The target is the ribosomal silencing factor RsfS from Caldisericota.

Target sequence: MLKGRELASFIAKIIKDKKGRDIQIVNIRNIAVFTDYFVVSTVEVAEHGEAVMEEIWKKLKFENNLIPFVEQDKTSDWIVLDYGDVMVHIMTEEKREFYRIEELWSNEDKSAAK

Starting antibody Fv, numbered sequentially along each chain: VH: QVQLQESGPGLVKPSETLSLTCTVSGGSTNDPYALRGWIRQPPGKGLEWIGSIFVEEIKWYNPSLKSRVTISVDTSKNQFSLKMNSMTAADTAVYYCARSKAVELGQISPGSPFSFPYWGQGTLVTVSS VL: QSALTQPPSVSGAPGQRVAISCTGSSANIGAGKPVHWYQQLPRTAPKLLIYGNSNRASGVPDRFSGSQSGTSASLVITGLQPEDEADYFCQSLDSSLRAIVFGTGTKVTVL

This is the structural model for those sequences.
């Protein structure tokens, strides 16, 4: 069963193939418990983000039998797919720069991820 | 100083949905980096974490309750809410809202965001026909 | 089965020392997750006493102290006073449950 770091890497590859940018895997296991990894990516516009989300959803559902919980703002400038072990963040540049979630969740225990 | 106040009905019929709102006032009330939580306590019993929210896109629930709980935030009103479906007598409890100290960017600390220095006074919700 | 277990009650005379244990597991305290402590006076909301194992919250007297070792934590009250009579709860993160967990609670009685 695809999970943990392998799941994060699989999702990152889908995002890359769908032209997502600045893809970052953040290990948060030492800080929190609600997930183990963030996969953070930048998309050009909301429609690009929805296309990326659809591709992830399809591949994980039909190839891996995994279904996420999905959250998104009204404009889909920030879409979250929660697979349990991995929380996927698909964000426009503006949203990513405003929230800086990879910086928030990368503290003193992040020395290995630099 | 941050202050929290729960509001909502004190009586809910079995199988219906509980809807509670927590209003945050004083201090820095509109901080997307503070953890907002709901905790309940059945009469004479211990504390049970229901769920928490940073922002609408990052929510986290007690797995034993996840299928029937929704937490939301409305930053324009300095409010966050709890909806809990399919209420039963076992859900009778005092419901508290709580909030962490806000996290400064780039720093998660032992006291933030997973401890709760700020609590509402609590509201008793009774589930009865 | 509770993830964090506390004795149901402890008691002491004024001026004495009492200790409250919080027993966890490798999924929570043993995984390095910090422990927080709350005091709950009758008919009131919990109040944060100790955060991050050993740090006192603002306004908490220094007769309250916290520590952690292995899979367990301890809250110690020295110079016990009548107003310390309350329920006390520990709290941590549990990686197996992916949850915030509270201890079972301890009633402190001042004799």
């Amino acid at each position: 069963m695809l999970k943990g770091r392998e799941l994060a890497s699989f999702i990152a590859k889908i995002i890359k193939d769908k032209k997502g940018r600045d893809i970052q895997i953040v290990n948060i296991r030492n800080i929190a418990v609600f997930t183990d990894y963030f996969v953070v990516s930048t998309v050009e516009v909301a429609e690009h983000g929805e296309a990326v989300m659809e591709e992830i959803w399809k591949k994980l559902k039909f190839e891996n039998n995994l279904i996420p919980f999905v959250e998104q703002d009204k404009t889909s400038d920030w879409i979250v797919l929660d697979y349990g072990d991995v929380m996927v963040h698909i964000m426009t540049e503006e949203k990513r720069e405003f929230y800086r979630i990879e910086e928030l969740w990368s503290n003193e225990d992040k020395s290995a991820a630099k | 100083q941050v202050q929290l106040q729960e509001s909502g009905p004190g009586l809910v019929k079995p199988s219906e949905t509980l809807s509670l709102t927590c209003t945050v006032s004083g201090g820095s009330t509109n901080d997307p980096y503070a953890l907002r939580g709901w905790i309940r306590q059945p009469p004479g019993k211990g504390l049970e974490w229901i769920g928490s929210i940073f922002v609408e896109e990052i929510k986290w629930y007690n797995p034993s309750l996840k299928s029937r709980v929704t937490i939301s935030v409305d930053t324009s009103k300095n409010q966050f809410s709890l909806k809990m479906n399919s209420m039963t007598a076992a859900d009778t409890a005092v419901y508290y809202c709580a909030r962490s100290k806000a996290v400064e960017l780039g720093q998660i600390s032992p006291g933030s965001p997973f401890s709760f220095p700020y609590w509402g006074q609590g509201t008793l919700v009774t589930v009865s026909s | 089965q509770s993830a964090l277990t506390q004795p149901p009650s402890v008691s002491g005379a004024p001026g004495q020392r009492v200790a409250i244990s919080c027993t966890g597991s490798s999924a929570n305290i043993g995984a390095g997750k910090p422990v927080h402590w709350y005091q709950q006076l009758p008919r009131t909301a919990p109040k944060l006493l100790i955060y991050g194992n050993s740090n006192r919250a603002s306004g908490v007297p220094d007769r309250f102290s916290g520590s952690q070792s292995g899979t367990s934590a301890s809250l110690v009250i020295t110079g016990l006073q009548p107003e310390d009579e309350a329920d006390y709860f520990c709290q941590s993160l549990d990686s197996s449950l992916r949850a915030i967990v509270f201890g079972t609670g301890t009633k402190v009685t001042v004799l």

All structures and binding outcomes described here were predicted computationally, not measured.

## Candidate 1: heavy Lys59 to Tyr

Heavy Lys59, in CDR-H2, formed a salt bridge with target Glu71. Replacing it with Tyr lowered predicted affinity, so the starting design remained the baseline. Tyrosine still touched Glu71 and hydrogen-bonded to it, but a neutral hydroxyl was probably a poor substitute for a positive charge.

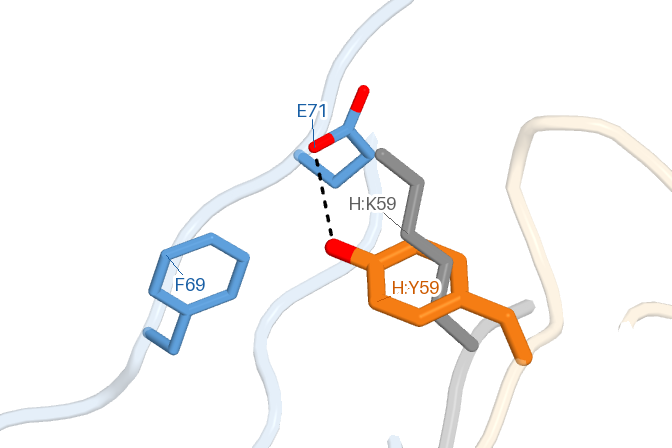
Heavy Lys59 to Tyr near target Phe69 and Glu71, with the old side chain gray, the new one orange and target residues blue. In every panel, a dashed line is a polar contact in that particular model; only those that persist from model to model count as bonds in the text.

## Candidate 2: heavy Trp60 to Met

Heavy Trp60, in CDR-H2, lay against target Val33 and Phe34. With Met there, the design ranked about level with the baseline, which was retained. Methionine lost Val33 but kept Phe34, suggesting that a smaller hydrophobic side chain could serve.

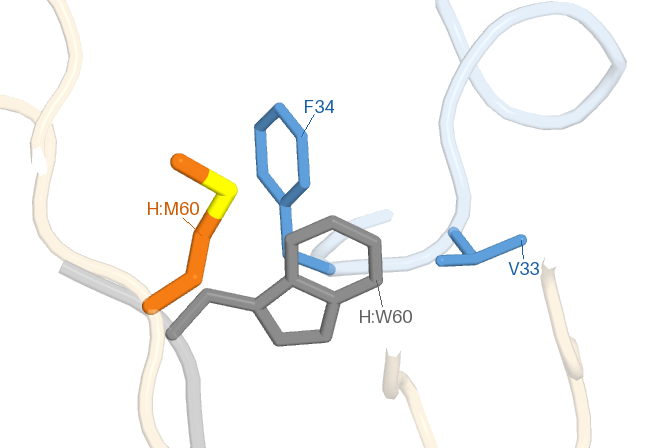
Heavy Trp60 to Met beside target Val33 and Phe34.

## Candidate 3: heavy Phe114 to Leu

Heavy Phe114, in CDR-H3, contacted target Ala32 and Trp105 before its mutation to Leu. This candidate was expected to be a weaker binder and was dropped. Leucine made no lasting contact with the target, apparently lacking the reach of the aromatic ring.

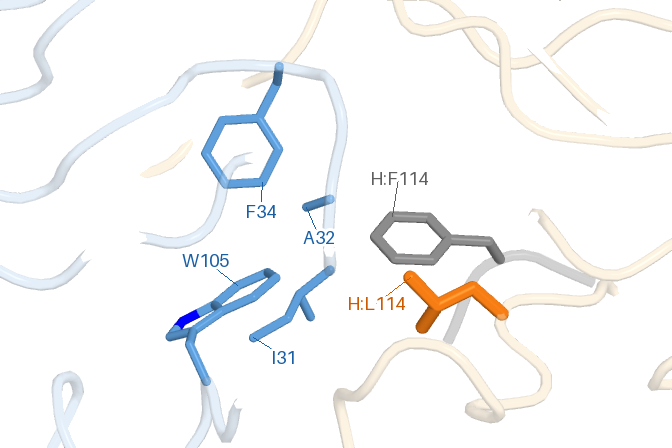
Heavy Phe114 to Leu with target Ile31, Ala32, Phe34 and Trp105.

## Candidate 4: heavy Glu56 to Asp, light Leu93 to Val

Both mutations shortened a side chain. Heavy Glu56 (CDR-H2) sat near the like charge of target Glu71, and light Leu93 (CDR-L3) touched target Val33. Predicted affinity was far lower, and neither was kept. Heavy Asp56 only grazed Glu71, and light Val93 still met Val33, although heavy Trp60 and light Arg98 stopped packing there. A loosened hold on Val33 may have contributed, but the mutations' effects could not be separated.

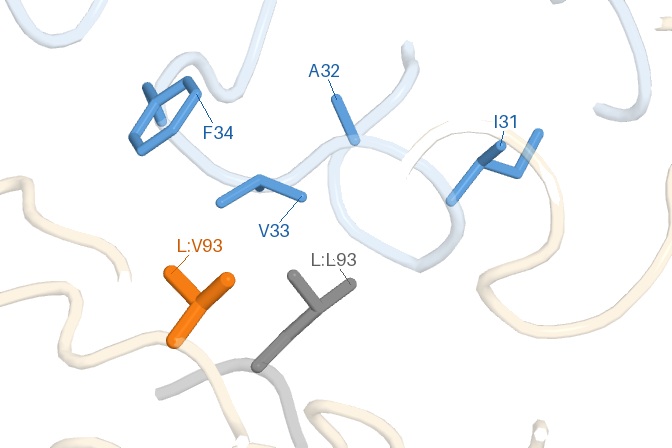
Light Leu93 to Val with target Ile31, Ala32, Val33 and Phe34.

## Candidate 5: heavy Lys59 to Arg

Heavy Lys59, the salt-bridge partner of target Glu71, was changed to Arg. The design ranked higher and became the baseline. The bridge persisted, and arginine's longer, broader charged end may have suited the carboxylate better. Heavy Glu56 also gained a salt bridge to target Lys95, but it had done so in candidate 2 without a net benefit.

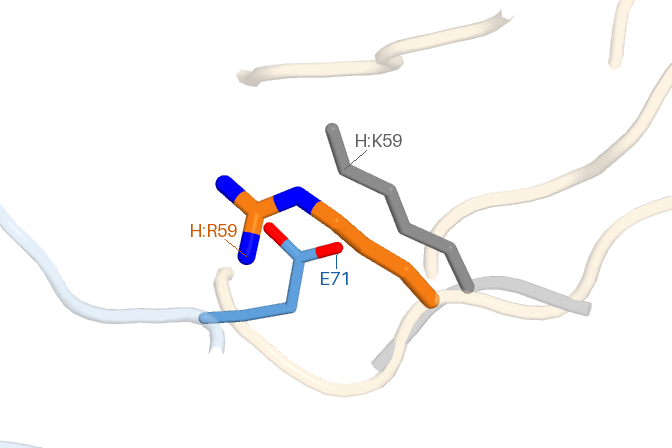
Heavy Lys59 to Arg beside target Glu71.

## Candidate 6: heavy Pro32 to Lys, heavy Glu57 to Ile

Heavy Pro32 (CDR-H1) touched target Tyr99. Heavy Glu57 (CDR-H2) contacted target Trp78 and hydrogen-bonded to the backbone of Asp73, close to that residue's negative charge. With Lys and Ile in their respective places, predicted affinity was higher, and both entered the baseline.

Heavy Lys32 reached target Phe98 as well as Tyr99, while heavy Ile57 settled against target Glu71, Gln72, Trp78 and Val80. Relieved repulsion and broader nonpolar contact were plausible causes, though neither mutation was tested alone.

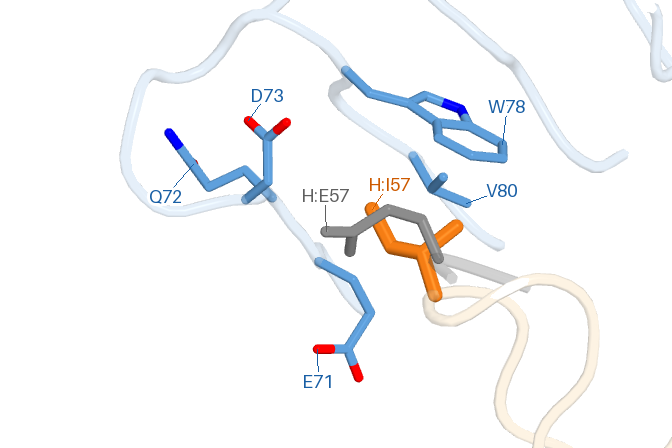
Heavy Glu57 to Ile among target Glu71, Gln72, Asp73, Trp78 and Val80.

## Candidate 7: heavy Ser109 to Thr

Heavy Ser109, in CDR-H3, only brushed target Ile31 and Ser106. Mutation to Thr left the ranking essentially unchanged and was not adopted. Threonine was equally peripheral, so its extra methyl group probably found little to engage.

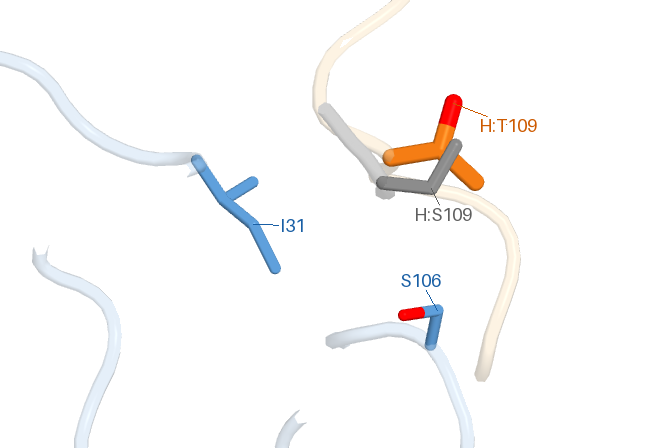
Heavy Ser109 to Thr near target Ile31 and Ser106.

## Candidate 8: heavy Pro113 to Phe

Heavy Pro113, in CDR-H3, had no consistent target contact and was replaced by Phe. The result was expected to be a stronger binder and became the baseline. Phenylalanine made no consistent contact either, so direct interactions did not explain the gain. Elsewhere, heavy Trp49 met target Phe34, and heavy Glu56 regained the bridge to target Lys95 lost in candidate 6. A shift in the loop may have reseated the antibody.

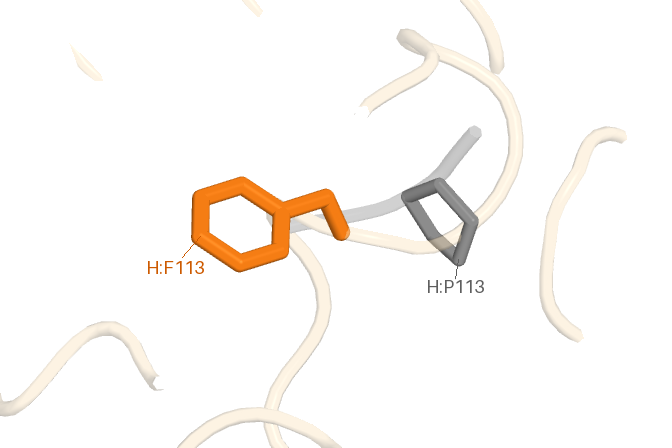
Heavy Pro113 to Phe, with no target residue close enough to draw.

## Candidate 9: heavy Leu105 to Asn

Heavy Leu105, in CDR-H3, rested against target Arg100 and Glu103. The Asn variant ranked about the same, and the baseline stood. Asparagine lost these contacts, and neighboring backbone hydrogen bonds disappeared, while heavy Phe54 gained contact with target Trp105. Either the losses mattered little or they were offset.

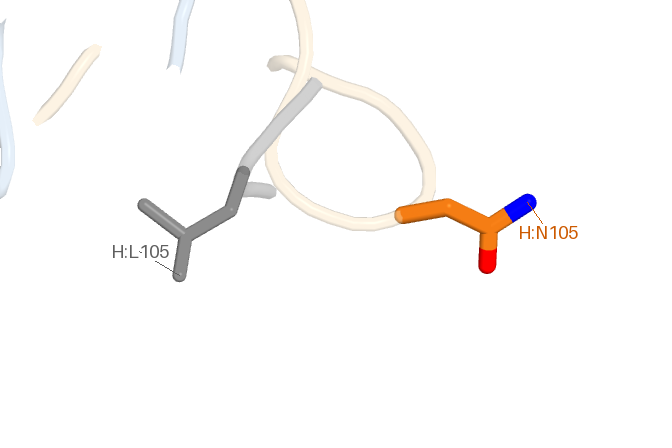
Heavy Leu105 to Asn, with the old binder laid onto the new pose and no target residue close enough to draw.

## Candidate 10: heavy Arg59 to Tyr, light Ile100 to Thr

Heavy Arg59 paired with target Glu71, and light Ile100 (CDR-L3) lay against target Phe34. Changing them to Tyr and Thr gave a far lower ranking, and both were discarded. Heavy Tyr59 touched Glu71 without a salt bridge, and light Thr100 scarcely reached Phe34. The lost charge probably hurt, as in candidate 1, and reduced hydrophobic contact may have added to the cost.

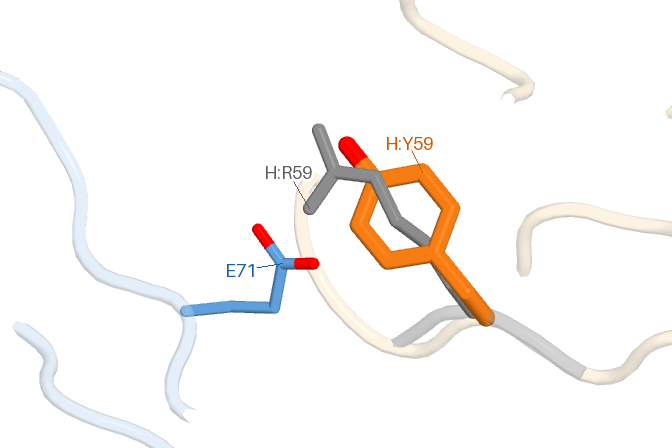
Heavy Arg59 to Tyr beside target Glu71.

## Candidate 11: heavy Leu105 to Ala, light Lys33 to Arg

Heavy Leu105, which touched target Arg100 and Glu103, became Ala, and light Lys33 (CDR-L1), which touched target Val33, became Arg. Predicted affinity hardly moved, so neither was carried forward. Heavy Ala105 lost contact, whereas light Arg33 kept Val33 and added hydrogen bonds to the backbone of target Arg29 and Ala32. The added bonds brought no net gain in this pairing.

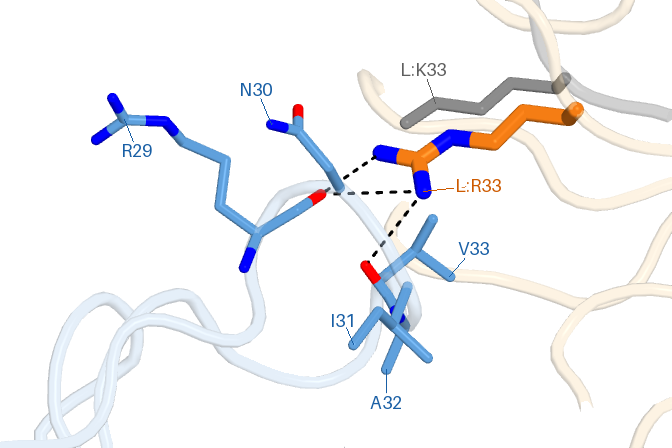
Light Lys33 to Arg beside target Arg29, Asn30, Ile31, Ala32 and Val33.

## Candidate 12: heavy Tyr33 to His, heavy Leu105 to Lys

Heavy Tyr33 (CDR-H1) contacted target Tyr99 and Leu104 and hydrogen-bonded to the Tyr99 backbone. It was mutated to His, while heavy Leu105, beside target Arg100 and Glu103, was mutated to Lys. The candidate was expected to bind about as well as the baseline, which was retained. Histidine, also a ring able to donate a hydrogen bond, reproduced tyrosine's interactions. Lysine found no stable partner, again suggesting that this position contributed little.

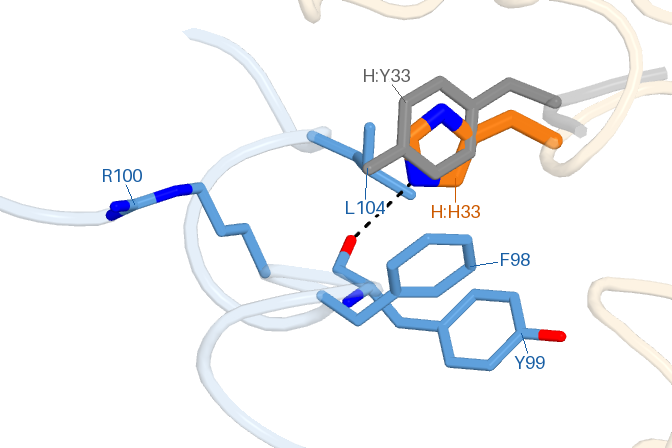
Heavy Tyr33 to His with target Phe98, Tyr99, Arg100 and Leu104.

## Candidate 13: heavy Arg59 to Pro, heavy Ile108 to Met

Heavy Arg59, bridged to target Glu71, was changed to Pro. Heavy Ile108 (CDR-H3), which contacted target Leu104 and Trp105 and shared backbone hydrogen bonds with Leu104 and Ser106, was changed to Met. The pair ranked lower and was set aside. Methionine preserved everything except the Ser106 bond, while proline lost the salt bridge and may have distorted the backbone. Earlier results made proline the likelier cause, without isolating it.

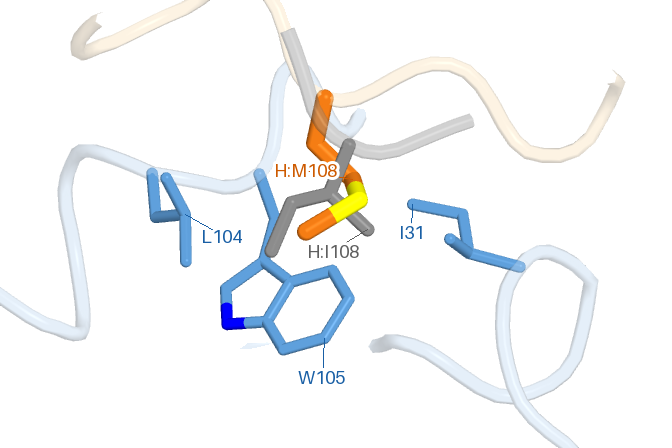
Heavy Ile108 to Met with target Ile31, Leu104 and Trp105.

## Candidate 14: light Lys33 to Ser

Light Lys33, lying against target Val33, was shortened to Ser. Predicted affinity was about the same, and the baseline was kept. Serine no longer held any target contact, implying that this interaction was dispensable.

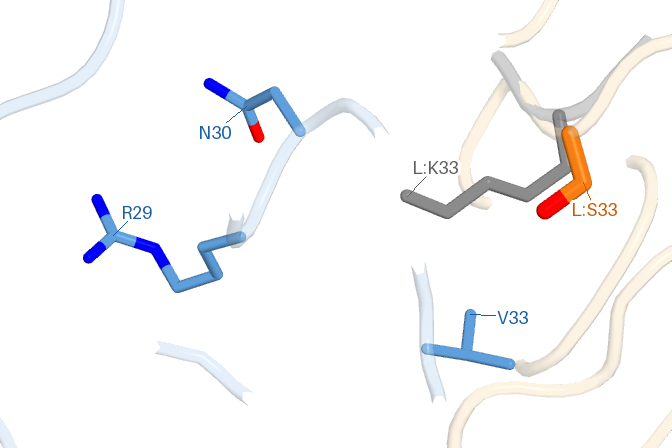
Light Lys33 to Ser near target Arg29, Asn30 and Val33.

## The final design

Candidate 8 was the best overall and ranked far higher than the start, with a confidently predicted interface. It carried heavy Pro32 to Lys, Glu57 to Ile, Lys59 to Arg and Pro113 to Phe.

Final sequence: VH: QVQLQESGPGLVKPSETLSLTCTVSGGSTNDKYALRGWIRQPPGKGLEWIGSIFVEIIRWYNPSLKSRVTISVDTSKNQFSLKMNSMTAADTAVYYCARSKAVELGQISPGSFFSFPYWGQGTLVTVSS VL: QSALTQPPSVSGAPGQRVAISCTGSSANIGAGKPVHWYQQLPRTAPKLLIYGNSNRASGVPDRFSGSQSGTSASLVITGLQPEDEADYFCQSLDSSLRAIVFGTGTKVTVL

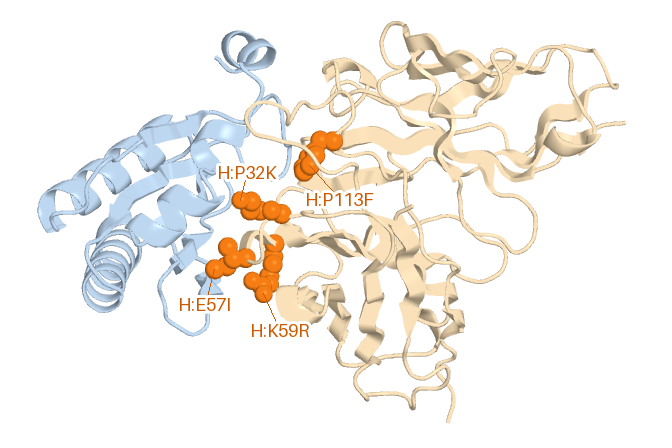
The final complex, with the target pale blue, the binder pale orange and side chains that differ from the start as orange spheres.

## What the predictions favored

The clearest preference was for a positive charge at heavy position 59, opposite target Glu71, with Arg ahead of Lys. Every candidate with Tyr or Pro there ranked lower. Nearby, heavy Ile57 and Ile58 covered the strand surface around target Trp78, and heavy Glu56 paired with target Lys95. Nonpolar Ile at heavy 57, introduced together with Lys at heavy 32, was favored over an acid beside target Asp73.

The target loop from Ile31 to Phe34 was met by large hydrophobic side chains: Phe rather than Leu at heavy 114, Trp or Met at heavy 60, and light Leu93 and Ile100. Light Arg98 paired with target Asp36 and Asp85, though it was never varied. Target Tyr99 and Leu104 accepted a hydrogen-bonding ring, Tyr or His, at heavy 33, and Phe was favored at heavy 113 despite lacking steady contact.

Heavy 105, heavy 109 and light 33 tolerated the substitutions tried. The predictions argued against removing the charge at heavy 59 or shrinking heavy Phe114 and, with less certainty because those mutations came in pairs, against shortening heavy Glu56, light Leu93 or light Ile100.